Side-chain swaps in an antibody Fv against a TrmB N-terminal domain-containing protein

The target, a transcription regulator TrmB N-terminal domain-containing protein from Desulfoluna, or possibly one domain of it: MHMDQKIFTLGLPTETVSCYLLLTGLADQDLPLTRRGVEPLWAGDAAGFHAALGELERRGVIAIPEEADAPLRLLPPEMWRD

The starting Fv, with its heavy chain (HC) and light chain (LC): VH: EVQLVESGGGLVQPGGSLRLSCAASGFTLSVLLMSWVRQAPGKGLEWVSVILGKSLINYADSVKGRFTISRHNSKNTLYLQMNSLRAEDTAVYYCARLLLADVVWGQGTTVTVSS VL: DIVMTQSPSFLSASVGDRVTITCRASQGINNVVAWYQQKPGKAPKLLIYANDKLQSGVPSRFSGSGSGTEFTLTISSLQPEDFATYYCQQLWYHLRSTFGQGTKLEIK

Folding the sequences together gives this model.
Amino acid sequence: MHMDQKIFTLGLPTETVSCYLLLTGLADQDLPLTRRGVEPLWAGDAAGFHAALGELERRGVIAIPEEADAPLRLLPPEMWRD
Amino acid sequence: EVQLVESGGGLVQPGGSLRLSCAASGFTLSVLLMSWVRQAPGKGLEWVSVILGKSLINYADSVKGRFTISRHNSKNTLYLQMNSLRAEDTAVYYCARLLLADVVWGQGTTVTVSS
Amino acid sequence: DIVMTQSPSFLSASVGDRVTITCRASQGINNVVAWYQQKPGKAPKLLIYANDKLQSGVPSRFSGSGSGTEFTLTISSLQPEDFATYYCQQLWYHLRSTFGQGTKLEIK
């Protein structure tokens, strides 16, 4: 399992936490974490998706590669910023 | 006020079908992890189904193939289509947003499956 | 599925008693445990999230602890309004989250 409980302690918006859970849910099933592959699975609009990813990146929860077809990296909780 | 309100429960014969609805108010359910949880008379809570995003959907083994979770985003409503109902499906069905500290339960709707 | 096993199934205690309820997971769950209180005819109410975090508006006599596969809910000084059934839930495998079977607490 890829989810870590620290995600619930960062004061993130509910939608951003849900985005993280989408990513970890896909990772648990060995499915790709590319932005191009994940965005269609987001049930909201594209702006909401990119805002949630941006916030996760700002907090050190994920690393977003330059290429949309390259997989996002789920970073260890030790790297997450309060 | 944040609220979930279930409806669509009732009495049905074995082998019948029901569609439960769960209307959300005070928040938008579309991107959130949403769950159905049931409780048979005198028994504990049993997780039934979950939906996250458009296609991360899971079911308890006891209902898989018979129940279908879905949502209608413009109506802000979650659904549970229950087919091939059995006596053991008799329960109060709760709709819930179970995001750890950010938890909302509906009041429940009662499904009774009896000959 | 991750099986959550609660003990005891039934507990009877007096006002003022310290009460503990244990939940054991069939595998490690990274402390992603919630505790709920449910009164007859009502939906469950969240007490504790993330193992040891007290939900807003919940009295401080409730606390959670544990690690690995064993988790406890403690009521430090039992009150008459604490008559209820208590459930643990693992949310670490969030796409197949499971509950313990419940502990019914009766007040003498």
């Amino acid at each position: 399992m890829h989810m870590d409980q620290k995600i619930f302690t960062l004061g993130l918006p509910t939608e951003t936490v849900s985005c993280y859970l989408l990513l970890t849910g896909l990772a648990d099933q060995d499915l790709p974490l590319t932005r191009r592959g994940v965005e269609p699975l987001w049930a909201g609009d594209a702006a909401g998706f990119h805002a949630a990813l941006g916030e996760l990146e700002r907090r050190g929860v994920i690393a977003i590669p330059e290429e949309a077809d390259a997989p996002l990296r789920l970073l260890p909780p030790e790297m997450w910023r309060d | 006020e944040v609220q979930l309100v279930e409806s669509g429960g009732g009495l049905v014969q074995p082998g019948g079908s029901l569609r439960l609805s769960c209307a959300a108010s005070g928040f938008t359910l579309s991107v959130l992890l949403m769950s159905w949880v049931r409780q048979a008379p005198g028994k504990g809570l049993e997780w039934v189904s979950v939906i996250l995003g458009k296609s991360l959907i899971n079911y308890a083994d006891s209902v898989k193939g018979r129940f279908t979770i879905s949502r209608h985003n413009s109506k802000n409503t979650l659904y549970l289509q229950m087919n091939s109902l059995r006596a053991e499906d008799t329960a109060v069905y709760y709709c819930a947003r179970l995001l750890l500290a950010d938890v909302v339960w509906g009041q429940g709707t009662t499904v009774t499956v009896s000959s | 599925d991750i099986v959550m096993t609660q003990s005891p199934s039934f507990l009877s205690a007096s006002v003022g008693d310290r009460v503990t309820i244990t939940c054991r997971a069939s595998q490690g769950i990274n402390n992603v445990v919630a505790w709920y209180q449910q009164k007859p005819g009502k939906a469950p109410k969240l007490l504790i999230y993330a193992n040891d975090k007290l939900q807003s508006g919940v009295p401080s006599r409730f606390s959670g602890s544990g690690s690995g596969t064993e988790f406890t809910l403690t009521i430090s000084s039992l009150q008459p309004e604490d008559f209820a059934t208590y459930y643990c839930q693992q949310l670490w495998y969030h796409l197949r989250s499971t509950f313990g079977q419940g502990t019914k607490l009766e007040i003498k």

The site took in the target's N-terminal M1 and M3, helical surface including Q5, F8, T14, E15, S18 and L21 to L26, and the stretch from P40 to G44. At the start, the LC faced the N-terminus and reached L21, T24 and G25, while the HC covered most of the rest. Numbering is sequential along each chain, and binder residues always carry HC or LC.

Every structure and binding effect here was computed by a predictive model, not measured. Each variant was made from the template, meaning the best design up to that point, and compared with it.

The first variant swapped Y to R at LC position 93, in CDR-L3. According to the prediction, it bound about as well as the template, which was kept. The tyrosine had rested against target M1, whereas the arginine found no lasting partner. That contact with the very tip of the target seemed to count for little.

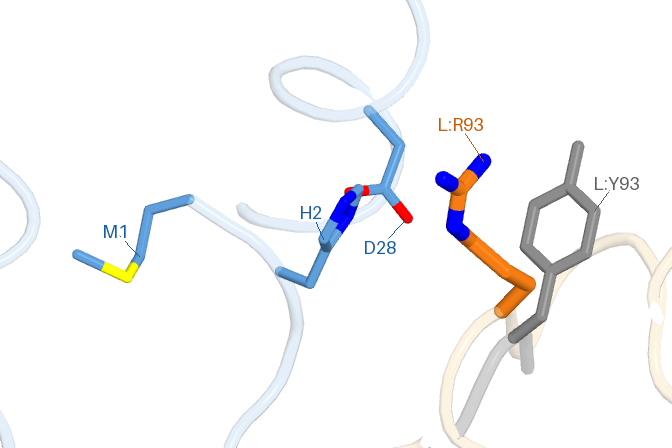
Y to R at LC position 93 near target M1, H2 and D28, with the old side chain gray, the new one orange and target residues blue. Here and below, any dashes link polar atoms that lie close in one sampled model; the text goes by what most predictions agree on, which may be fewer bonds.

Swapping W to F at LC position 92 and H to F at LC position 94, both in CDR-L3, made predicted binding stronger. LC F92 still lay against target M1 and M3, without the tryptophan's hydrogen bond to the M3 backbone. LC F94 gave up the histidine's contact with T24 and hydrogen bond to the L21 backbone, but stayed against L21 and reached M1 and M3. Elsewhere, LC N30 gained a hydrogen bond to the target Q5 backbone, and HC V31 lost one to S18. Nonpolar rings plausibly suited this cluster of methionines and leucine, though neither swap could be credited alone. Both entered the template.

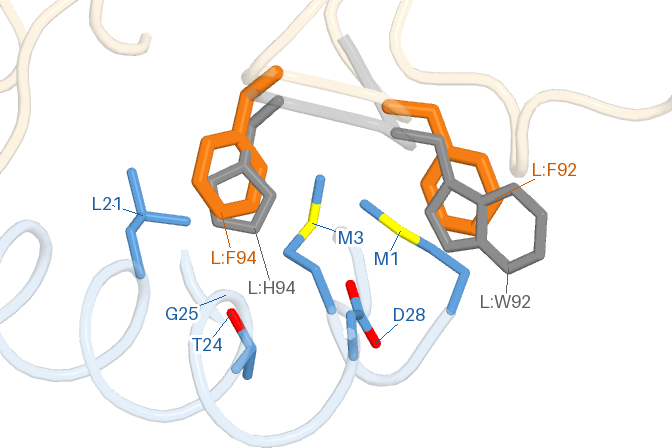
W to F at LC position 92 and H to F at LC position 94, with target M1, M3, L21 and T24.

With S to P at HC position 55, in CDR-H2, the modelled grip on the target tightened. The serine had only grazed target L26 and L41, but the proline settled against L22 and L41. Its nonpolar ring probably suited the leucines better than a hydroxyl, and may have steadied the loop. This swap also entered the template.

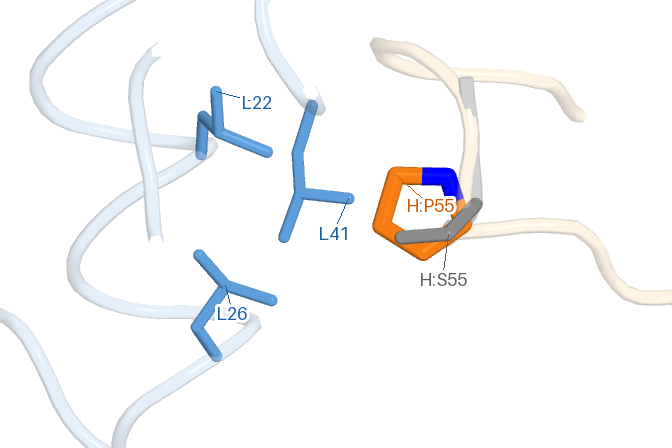
S to P at HC position 55, with target L22, L26 and L41.

The variant with V to W at LC position 32, in CDR-L1, was predicted to bind worse than the template. The tryptophan kept the valine's contacts with target M3 and Q5 and added F8. However, the LC N30 hydrogen bond disappeared and LC F92 lost M3, suggesting that the large ring disturbed its neighbours.

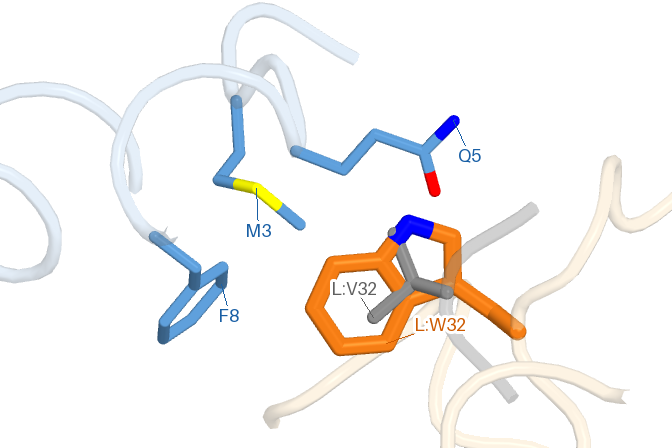
V to W at LC position 32, with target M3, Q5 and F8.

Swapping S to G at HC position 30, in CDR-H1, and N to S at LC position 30, in CDR-L1, made computed binding weaker. HC S30 had hydrogen-bonded to the backbone of target A43, and LC N30 to that of Q5. The shorter replacements only brushed the target. Either missing bond, or both, could have been responsible.

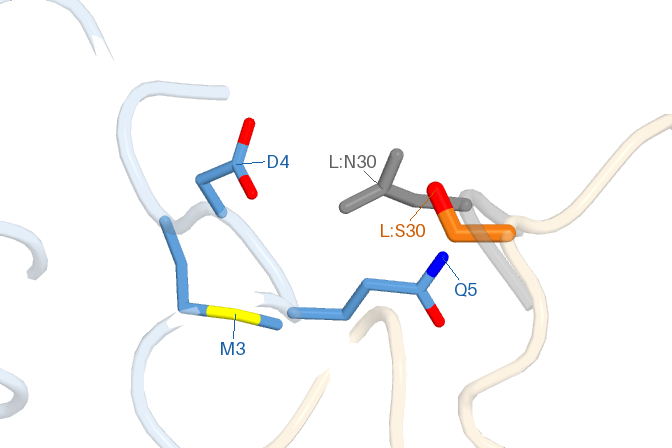
N to S at LC position 30, with target M3, D4 and Q5.

With L to F at HC position 32, in CDR-H1, and F to P at LC position 94, the predicted grip loosened greatly. HC F32 met target T14 and E15 as the leucine had, while LC P94 kept M3 and L21 but lost M1. The hydrogen bonds from HC N73 to target A43 and LC N30 to Q5 also went. The lost aromatic ring was a likely contributor, though the swaps were not separated.

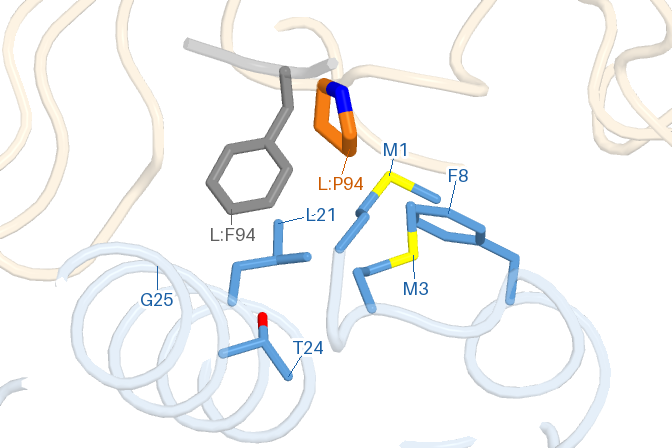
F to P at LC position 94, with target M1, M3 and L21.

According to the prediction, the variant with L to K at HC position 99, in CDR-H3, bound far worse than the template. The leucine had leaned on target L21. The lysine variant could not be placed reliably, so its contacts were unknown, but burying a charge beside a leucine would probably be costly.

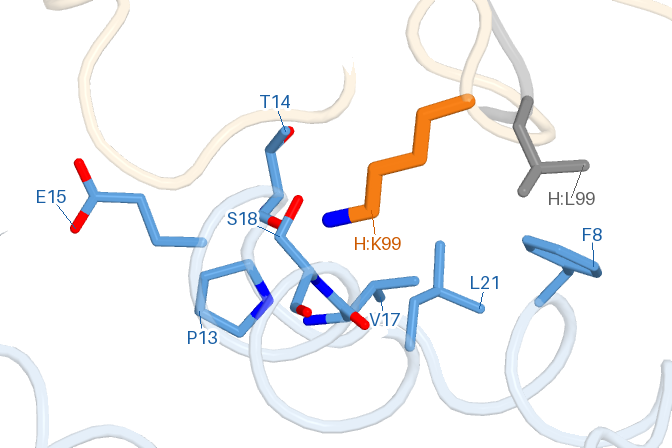
L to K at HC position 99, laid onto the template's pose, with target T14, V17, S18 and L21.

Swapping V to Q at LC position 32 made modelled binding weaker. The glutamine still met target M3 and Q5, but LC F92 traded M1 and M3 for H2, and the LC N30 hydrogen bond was lost. Like tryptophan, this longer side chain seemed to upset an arrangement that compact valine allowed.

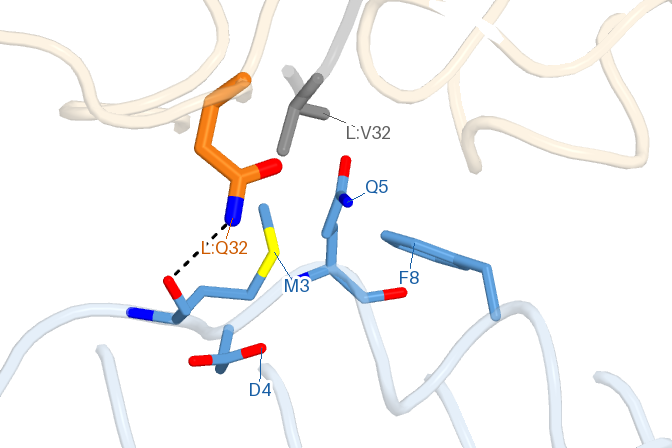
V to Q at LC position 32, with target M3, D4, Q5 and F8.

With F to L at LC position 92, the computed grip loosened. The phenylalanine had covered target M1 and M3, whereas the leucine only skimmed M3, and the LC N30 hydrogen bond went too. Being hydrophobic was apparently not enough, and the methionines seemed to need a broad ring.

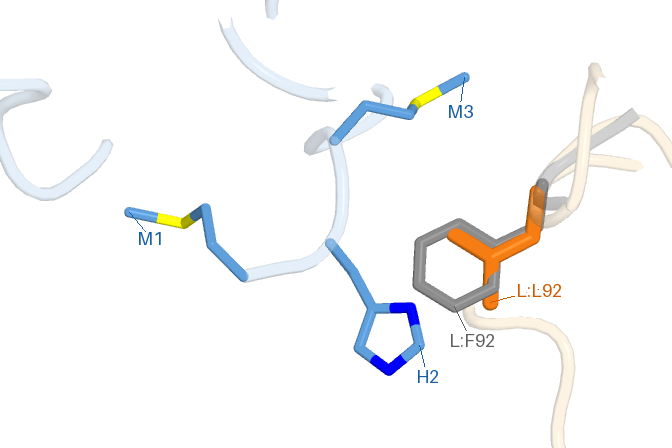
F to L at LC position 92, with target M1, H2 and M3.

The variant with N to L at LC position 30 was predicted to bind far worse than the template. The leucine touched target Q5, but its side chain could not make the asparagine's hydrogen bond. The backbones of LC N31 and LC V32 bonded to Q5 instead, while LC V32 and LC F92 both lost M3. The new bonds apparently did not repay that rearrangement.

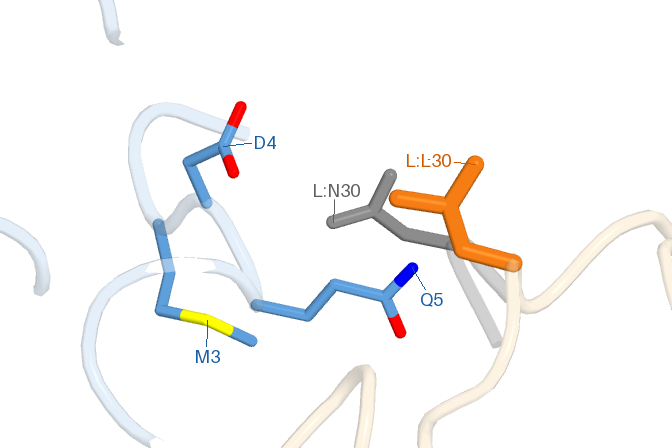
N to L at LC position 30, with target M3, D4 and Q5.

Swapping V to P at HC position 31, in CDR-H1, made predicted binding little different, and the template stayed. The proline kept the valine's contacts with target E15 and W42 and added G44, while HC R97 reached T14. Either small nonpolar residue seemed to serve here.

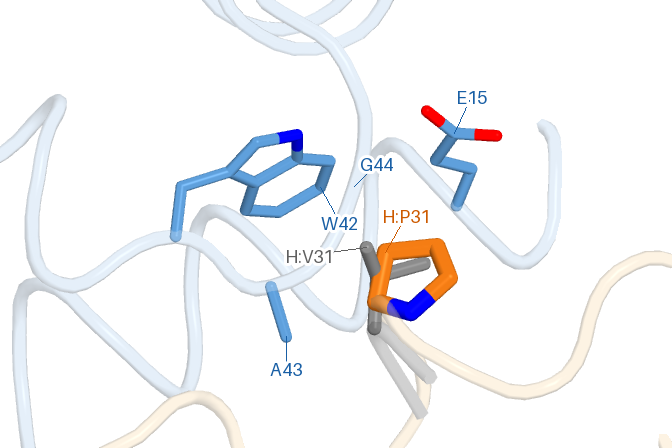
V to P at HC position 31, with target E15, W42, A43 and G44.

With L to F at HC position 99 and V to R at LC position 32, the modelled grip loosened. HC F99 extended beyond target L21 to F8, T14 and S18. LC R32 kept M3 and Q5 and hydrogen-bonded to the M3 backbone. Yet the LC N30 bond and the contact of LC F92 with M3 vanished, as with the other large residues at LC position 32. That pattern implicated the arginine, leaving the phenylalanine's own effect unknown.

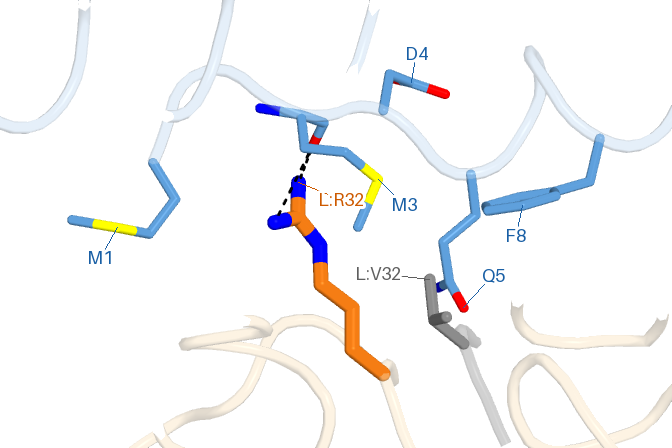
V to R at LC position 32, with target M1, M3, Q5 and F8.

According to the prediction, the variant with T to N at HC position 28, in CDR-H1, and F to H at LC position 94 bound far worse than the template. Neither residue at HC position 28 held on to the target. The restored LC H94 touched only target M1, losing M3 and L21, while LC V32 and LC F92 picked up F8 and the LC N30 bond broke. The more polar ring was the likelier cause, though it was not isolated.

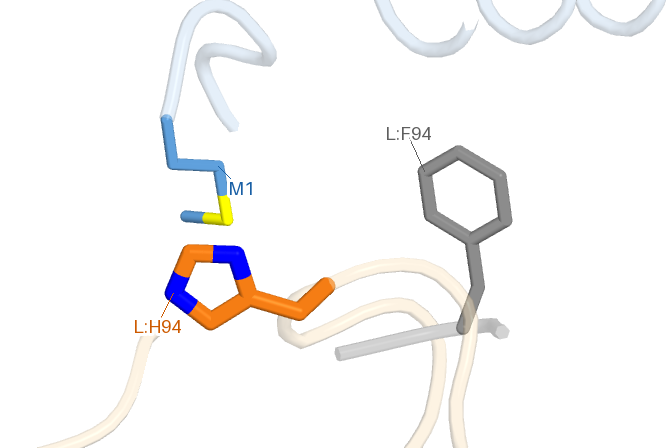
F to H at LC position 94, with the old binder laid onto the new pose beside target M1.

Swapping F to V at LC position 94 made computed binding much weaker. The valine kept target L21 but reached neither methionine. LC F92 also lost M3, and LC N30 its hydrogen bond. This lone swap supported the inference that the phenylalanine tied the target's N-terminus to the helix carrying L21, a span that valine, proline and histidine all failed to cover fully.

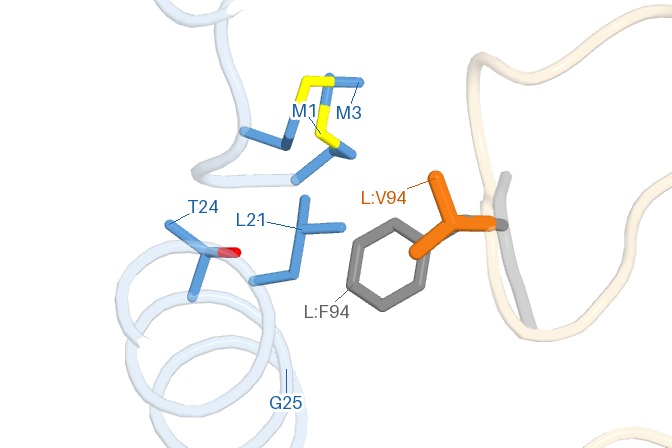
F to V at LC position 94, with target M1, M3 and L21.

With L to A at HC position 56, in CDR-H2, the predicted grip loosened sharply. The leucine had lain over target L22 and G25, and the alanine variant had no dependable placement. Glycine leaves a hollow on a helix surface, which leucine could presumably fill and a methyl group could not.

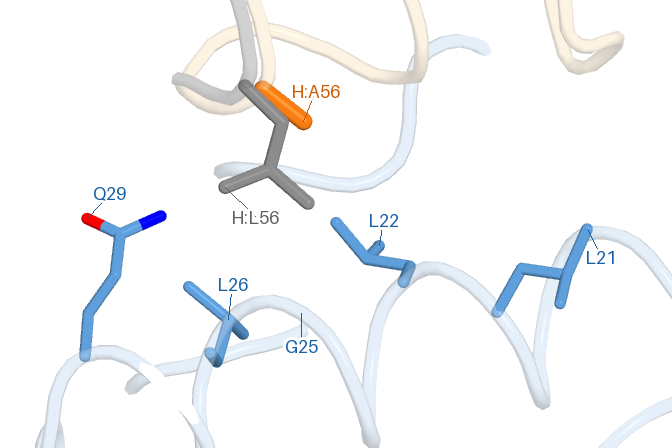
L to A at HC position 56, with target L22, G25 and L26.

The variant with L to Q at HC position 52, in CDR-H2, and L to Q at LC position 91, in CDR-L3, was predicted to bind worse than the template. HC Q52 kept target L22 but lost L21, and hydrogen-bonded to the side chain and backbone of S18. LC position 91 only grazed M3 either way. Polar bonds may have been a poor trade for hydrophobic contact, although the LC swap could also have contributed.

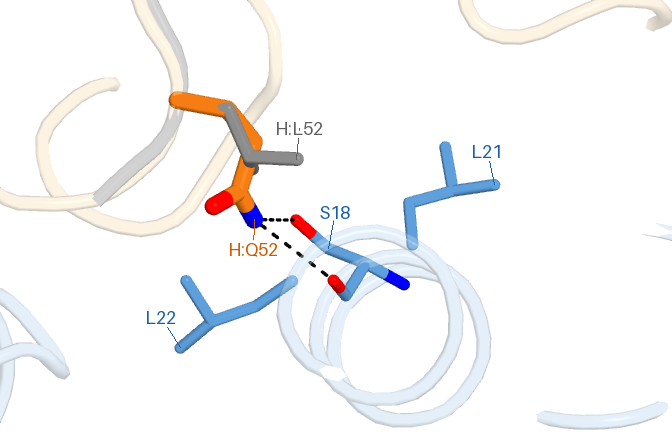
L to Q at HC position 52, with target S18, L21 and L22.

Swapping L to N at HC position 33, in CDR-H1, and Y to L at LC position 49, in the framework, made modelled binding much weaker. HC L33 had just brushed target S18, and the asparagine brushed S18 and L21. LC position 49 lost a faint touch on F8. These small changes in contact did not explain so large a drop.

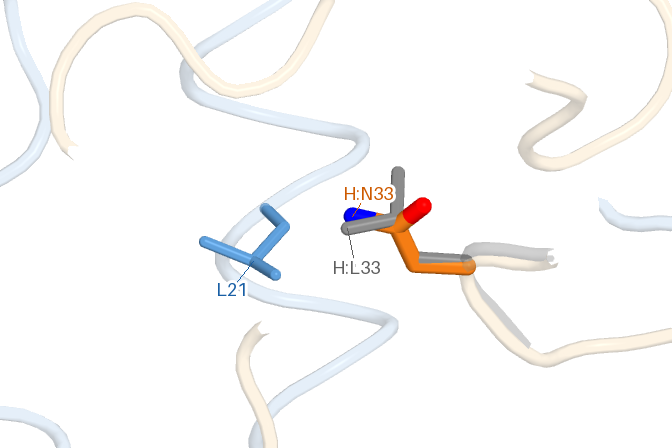
L to N at HC position 33, with target L21.

With L to I at HC position 52, the computed grip loosened. The isoleucine kept target L21 and L22 and added S18, but HC P55 lost L22. Since isoleucine is just as nonpolar as leucine, shape probably mattered too, with the branch nearer the backbone perhaps nudging the loop.

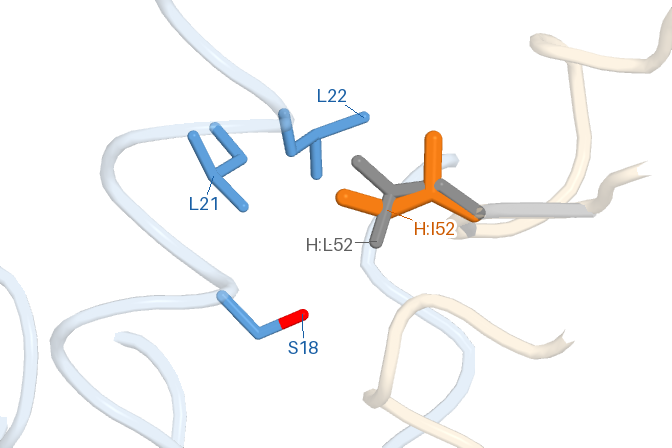
L to I at HC position 52, with target S18, L21 and L22.

The best design overall carried W to F at LC position 92, H to F at LC position 94 and S to P at HC position 55. It was predicted to bind far better than the start, with a confidently modelled interface.

Its sequence: VH: EVQLVESGGGLVQPGGSLRLSCAASGFTLSVLLMSWVRQAPGKGLEWVSVILGKPLINYADSVKGRFTISRHNSKNTLYLQMNSLRAEDTAVYYCARLLLADVVWGQGTTVTVSS VL: DIVMTQSPSFLSASVGDRVTITCRASQGINNVVAWYQQKPGKAPKLLIYANDKLQSGVPSRFSGSGSGTEFTLTISSLQPEDFATYYCQQLFYFLRSTFGQGTKLEIK

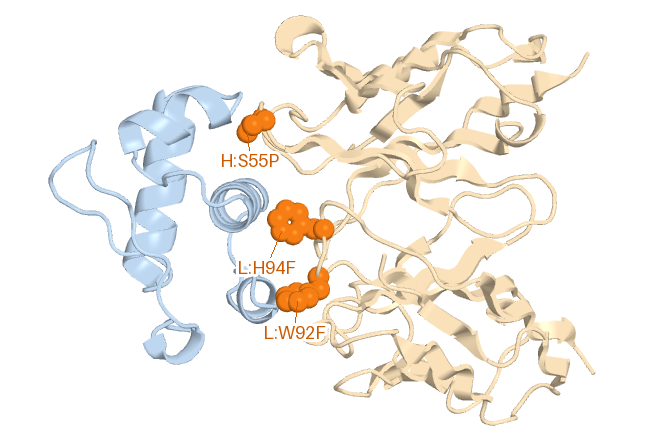
The whole final complex, with the target pale blue, the binder pale orange and the side chains that differ from the start as orange spheres.

The predictions favored close nonpolar cover of two neighbouring patches on this target. Around target M1, M3 and L21, they favored phenylalanines at LC positions 92 and 94, with a compact valine at LC position 32. Across target L21, L22, G25 and L41, they favored leucines at HC positions 52, 56 and 99 and proline at HC position 55. At the edges, LC N30 offered a hydrogen bond to the target Q5 backbone, and its loss accompanied many of the predicted declines. HC S30, HC K54 and HC N73 bonded to the target backbone between P40 and A43, though none was tested alone. LC position 93 tolerated arginine, and HC position 31 proline.

The predictions argued against larger residues at LC position 32, smaller ones at LC positions 92 and 94 or HC position 56, a charge at HC position 99, and losing the amide at LC position 30. Extra contacts were no guarantee of predicted gain, particularly when a swap cost its neighbours their own hold on the target.